Client: My target is a DUF559 domain-containing protein from Phascolarctobacterium: MFNNLSDRATKNFAKKLRRAMTKQEKHLWYDFLQKHRCKWYKQKPIGKYIADFYCGHVKLIVELDGSQHYEDKHAKYDERRTAYFNDLGITVIRFPNNAIDKNFNSVCDEIEKVVSALELIMKT

The starting binder is a nanobody, numbered sequentially rather than by an antibody scheme: QLQLVESGGGLVQAGGSMRLSCAASGSVAGYIMGWHRQAPGKQRELVAAIFGGTTGYDDSVKGRFTISRDNTKNTVYLQMNSLKVEDTAVYYCARWSKSYYPRTYWGQGTQVTVSS

How does it sit?

Consultant: The complexes are modelled, and every binding outcome is a prediction drawn from them, not a measurement. The binder's Ile32, Leu46, Ala49, Phe51 and Thr54 cover a nonpolar helical patch made of the target's Ala117, Leu118, Leu120 and Ile121. Binder Trp96 lies against Lys113, Val114 and Ala117 on that helix, and binder Asp59 forms a salt bridge with target Lys123.

In CDR3, Thr104 hydrogen-bonds to target Glu110, Pro102 rests on target Ile93 and Phe95, Tyr101 meets target Tyr70 and Pro96, and Tyr100 hydrogen-bonds to target Asp65 and Asp78.

Client: Is the G56E variant a stronger binder?

Consultant: No, it's predicted to be a far weaker binder. Gly56 in CDR2 just brushes the target's Leu120, Ile121 and Thr124, and with glutamate there, no reliable binding position emerges. A long, charged side chain probably has no room so close to the helix end.

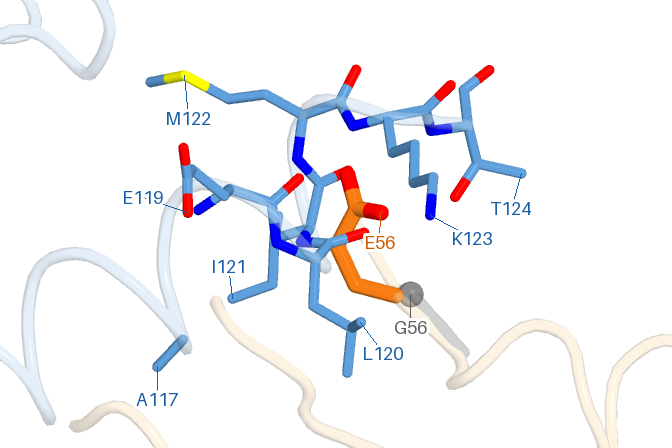
G56E laid onto the earlier pose, with the old residue gray, the new one orange and target residues, including Leu120, Ile121 and Thr124, blue. The close-ups each come from a single predicted structure, whose polar contacts are dashed; the text goes by what most predictions agree on, which may be fewer bonds.

Client: How does I32D fare against the starting design?

Consultant: It fares far worse in the predictions. Ile32 in CDR1 leans on target Leu118, whereas the aspartate variant cannot be placed with any certainty. The likely cost is pulling a charge out of water to face a nonpolar surface.

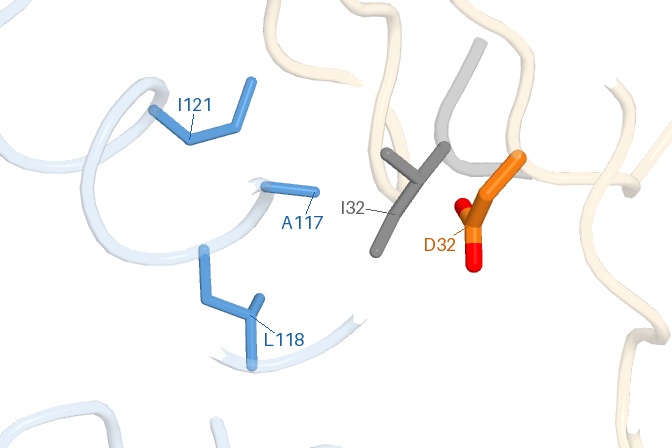
I32D beside target Ala117, Leu118 and Ile121.

Client: Could Y101D weaken the interaction?

Consultant: Unlikely; it is expected to stay similar. The binder's Tyr101 lies against target Tyr70 and Pro96, while aspartate keeps no lasting contact. Binder Ser99 gains a backbone hydrogen bond with target Arg94, which may offset the loss. The start remains the working design.

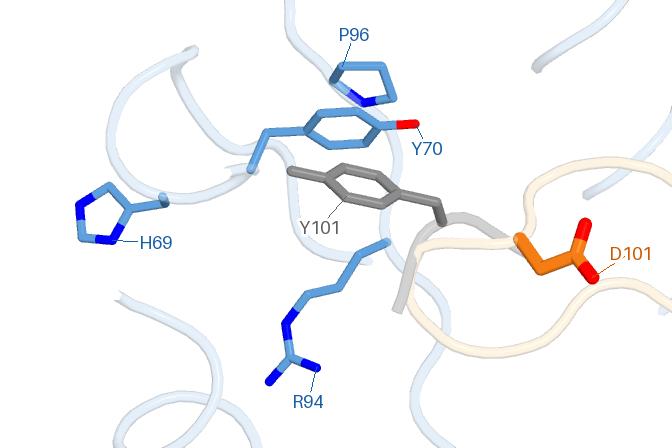
Y101D with target Tyr70, Arg94 and Pro96.

Client: I'm thinking about F51Y. Worth it?

Consultant: Probably, yes. A gain in binding is predicted, and F51Y enters the working design. In CDR2, Phe51 contacts target Ile121, while tyrosine reaches Leu118 too, so fuller coverage of that patch may help.

CDR3 contacts also shift, leaving the cause uncertain. Ser99 gains the backbone bond to target Arg94, and Tyr101 meets target Phe95 and Ala99, while Tyr100 loses its hydrogen bonds to target Asp65 and Asp78.

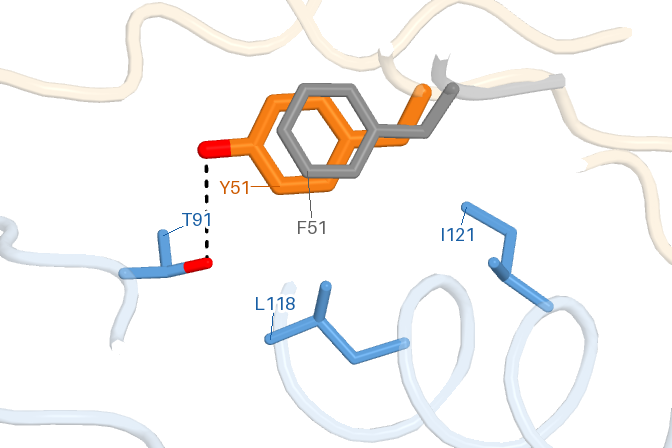
F51Y near target Thr91, Leu118 and Ile121.

Client: Does T104W strengthen how the binder holds on?

Consultant: No, predicted binding gets much weaker. The binder's Thr104 hydrogen-bonds to target Glu110 through both backbone and side chain, and the tryptophan variant finds no convincing fit. It gives up the hydroxyl and adds a large ring, and either could be responsible.

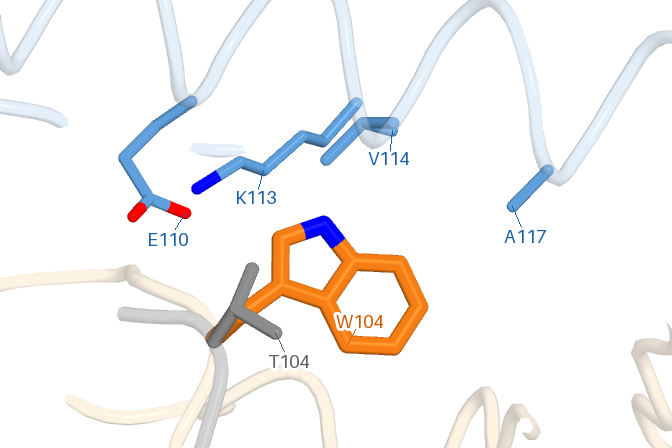
T104W with target Glu110, Lys113, Val114 and Ala117.

Client: True or false: T104I would boost affinity.

Consultant: False; computed affinity drops sharply, and again no dependable complex forms in the model. Isoleucine is branched like threonine and much nearer its size than tryptophan is, but its side chain cannot hydrogen-bond to target Glu110. Together, these rounds suggest that the hydroxyl matters, so Thr104 stays.

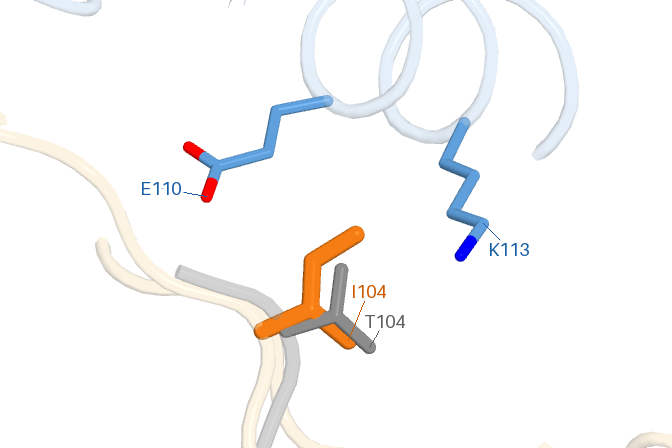
T104I beside target Glu110 and Lys113.

Client: Is the Y100N variant a stronger binder?

Consultant: No, it's predicted to bind about as well, and isn't kept. In the working design, Tyr100 lies against target Asp65, Tyr70, Arg94 and Pro96; asparagine only grazes Asp78 and Arg94. Binder Thr55 also loses its backbone bond to target Thr124, and Tyr101 its contact with target Ala99. For all its contacts, the ring at position 100 seems to bring little net benefit.

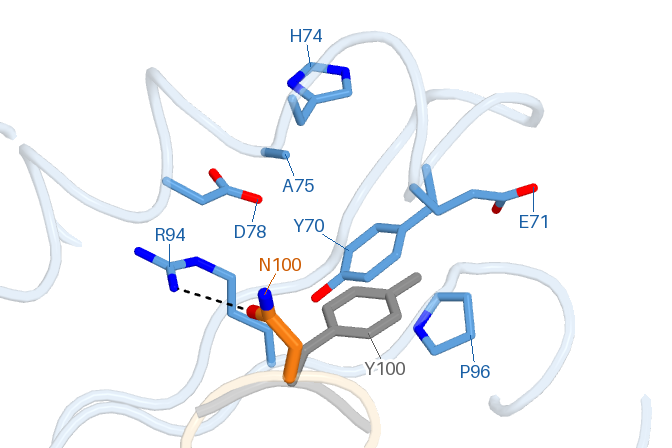
Y100N with target Tyr70, Asp78, Arg94 and Pro96.

Client: How does S99N compare with the working design?

Consultant: It fares about equally in the predictions, so serine stays. Both residues pair with target Arg94 backbone to backbone, which plausibly explains why the side-chain swap matters little. Binder Tyr101 loses touch with target Ala99, at no evident cost.

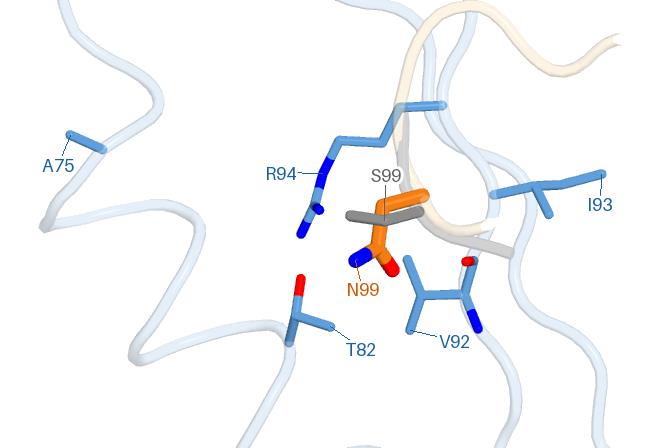
S99N alongside target Val92, Ile93 and Arg94.

Client: Could P102L weaken the interaction?

Consultant: Yes, it's expected to weaken it greatly. The binder's Pro102 nestles against target Ile93, Phe95 and Glu110, where strand and helix meet, and leucine leaves the binder without a well-defined placement. Since leucine is also nonpolar, proline's compact shape or its restraint on the loop is probably what counts.

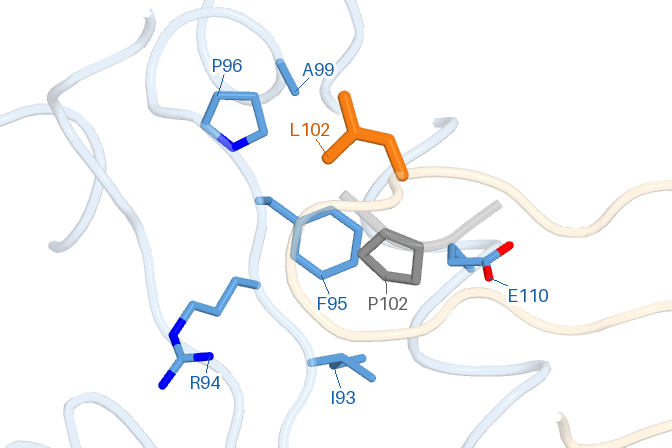
P102L among target Ile93, Phe95 and Glu110.

Client: What about T54Y? Worth it?

Consultant: Not for binding; no change is expected, and it isn't carried forward. Thr54 in CDR2 rests on target Ile121, which tyrosine only skims, and binder Tyr101 loses its contact with target Phe95. The larger side chain apparently finds no extra surface to use.

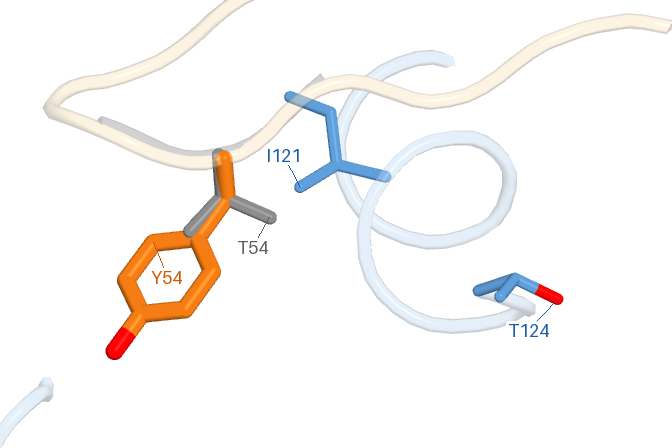
T54Y near target Ile121 and Thr124.

Client: Does W96Y strengthen the binder's hold?

Consultant: Yes, it strengthens predicted binding and joins F51Y in the working design. Tyrosine covers the same target residues as tryptophan: Lys113, Val114 and Ala117. Next door, binder Ser97 gains a hydrogen bond to target Glu110, although Tyr100 slips off target Asp65, and Tyr101 off target Phe95 and Ala99. The smaller ring may let this stretch of CDR3 settle better against the helix.

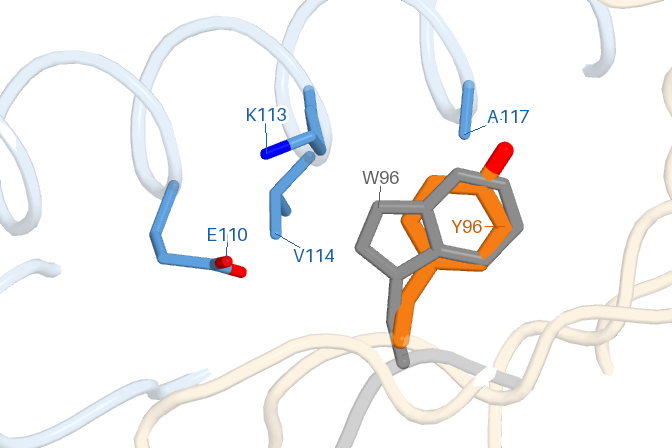
W96Y with target Glu110, Lys113, Val114 and Ala117.

Client: True or false: Y100G would boost affinity.

Consultant: True, predicted affinity rises by a large margin, and the working design takes up Y100G. By this round the binder's Tyr100 makes only glancing contacts, with target Asp65, Tyr70 and Asp78 among others. Glycine instead forms a backbone hydrogen bond with the target strand at Arg94.

Binder Tyr101 regains target Ala99 and hydrogen-bonds to Asn103, and binder Ala49 reaches target Ala117. In exchange, Tyr51 leaves target Leu118 and Ile121, and Tyr96 leaves target Val114. Asparagine at position 100 gives no gain, so glycine's backbone freedom may matter more than simply removing the ring, though that comparison predates W96Y.

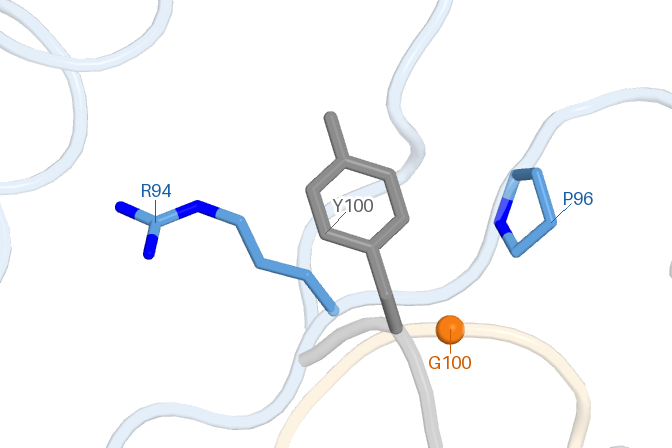
Y100G, with the old binder laid onto the new pose, beside target Arg94 and Pro96.

Client: Is the I32V variant a stronger binder?

Consultant: No, it's expected to bind about as well, so Ile32 stays. The shorter valine trades firm contact with target Leu118 for a light touch on Ala117 and Leu118, while binder Tyr96 recovers target Val114. Set beside I32D, this suggests that the position tolerates a smaller nonpolar group much better than a negative charge.

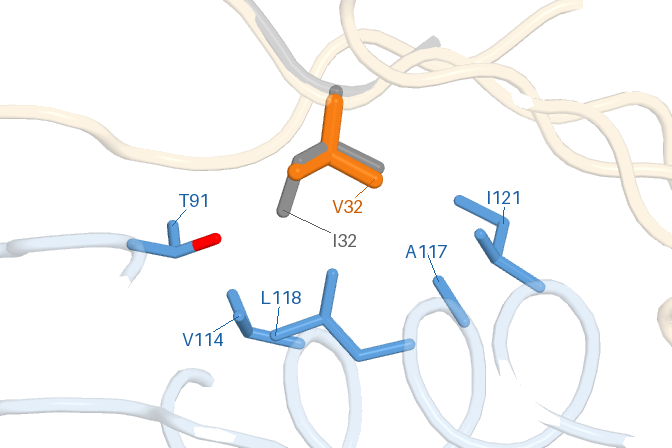
I32V with target Val114, Ala117 and Leu118.

Client: Briefly, how does P102V fare against the working design?

Consultant: It's predicted to fare worse. The binder's Pro102 now sits among target Phe95, Ala99, Ser106, Val107 and Glu110, and valine keeps only Phe95. Binder Tyr101 loses its bond to target Asn103, and Ala49 its contact with target Ala117. Added contacts from binder Tyr51 to target Leu118 and binder Trp106 to target Lys113 evidently don't compensate. As with leucine, nonpolar character alone seems insufficient.

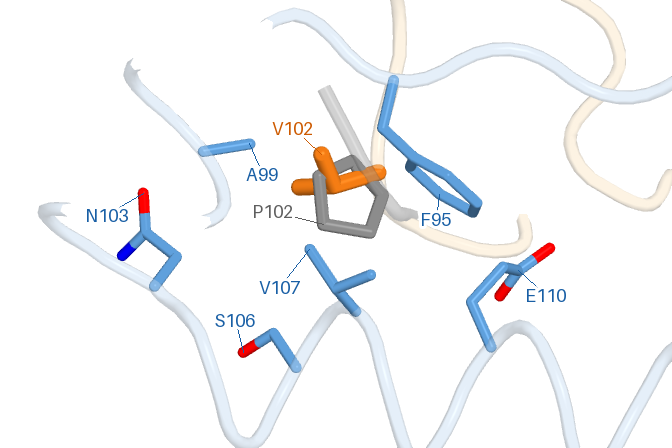
P102V among target Phe95, Ala99, Ser106, Val107 and Glu110.

Client: Could R103K weaken the interaction?

Consultant: Unlikely; modelled binding stays similar, and arginine is retained. Either residue at this CDR3 position only brushes target Glu110, and both are positively charged, so the target probably encounters little difference.

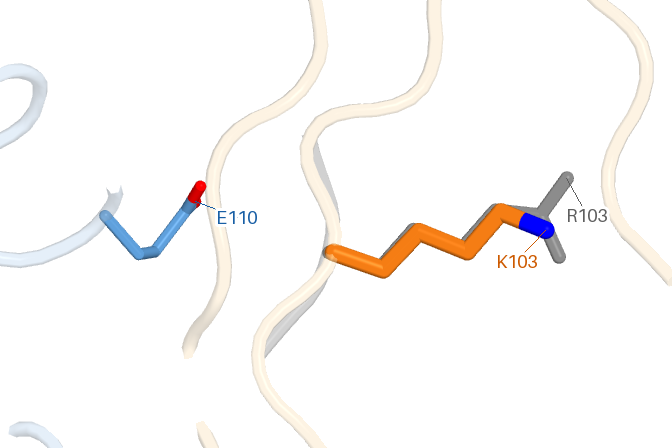
R103K near target Glu110.

Client: I'm considering G56Y. Worth it?

Consultant: Probably not; binding is predicted to fall steeply. The binder's Gly56 lies just within reach of target Leu120 and Ile121, and the tyrosine variant has no trustworthy bound arrangement. With a neutral ring faring badly as well as glutamate, crowding is a likelier explanation than charge alone.

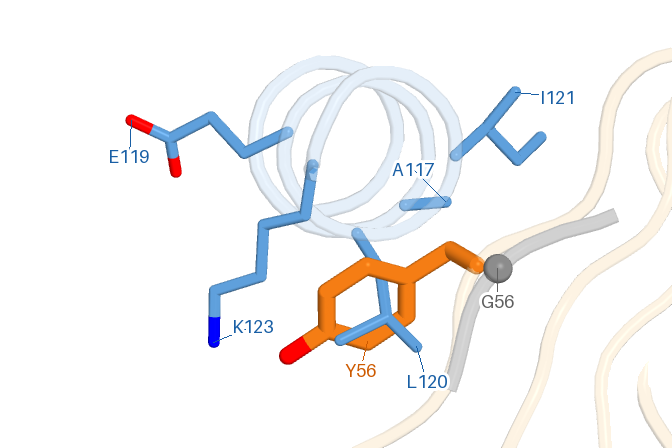
G56Y laid onto the earlier pose, with target Leu120, Ile121 and Lys123.

Client: Which design ranks best overall?

Consultant: F51Y/W96Y/Y100G, which has a confidently modelled interface and is predicted to bind far better than the start: QLQLVESGGGLVQAGGSMRLSCAASGSVAGYIMGWHRQAPGKQRELVAAIYGGTTGYDDSVKGRFTISRDNTKNTVYLQMNSLKVEDTAVYYCARYSKSGYPRTYWGQGTQVTVSS

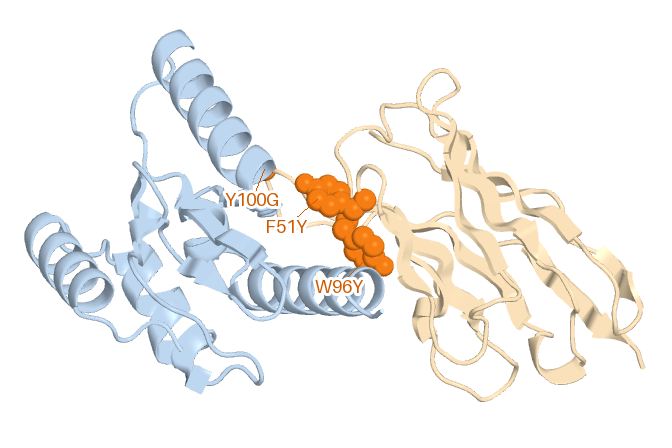
The whole final complex, with the target pale blue, the binder pale orange and the changes F51Y/W96Y/Y100G as orange spheres.

Client: So what does this target want from a binder?

Consultant: The predictions favor mostly nonpolar cover for the target helix from Lys113 to Ile121, supplied by binder Ile32, Leu46, Ala49, Thr54 and Tyr96, with Asp59 pairing with target Lys123 just beyond. Valine also serves at binder position 32. Tyrosine is preferred to tryptophan at 96, and to phenylalanine at 51, where it ends up against target Thr91. Leu46, Ala49 and Asp59 are never varied, so their roles rest on contacts alone.

In CDR3, they favor a close fit and hydrogen bonds over bulk. The backbones of Lys98 and Gly100 pair with target Arg94, Tyr101 bonds to target Asn103, Pro102 tucks in by target Phe95 and Val107, and the small hydroxyl-bearing Ser97 and Thr104 hold target Glu110. The swaps at binder positions 54, 99 and 103 make little difference.

They argue against large side chains at binder position 56, a negative charge at 32, branched aliphatic replacements for Pro102, and hydrophobic replacements for Thr104.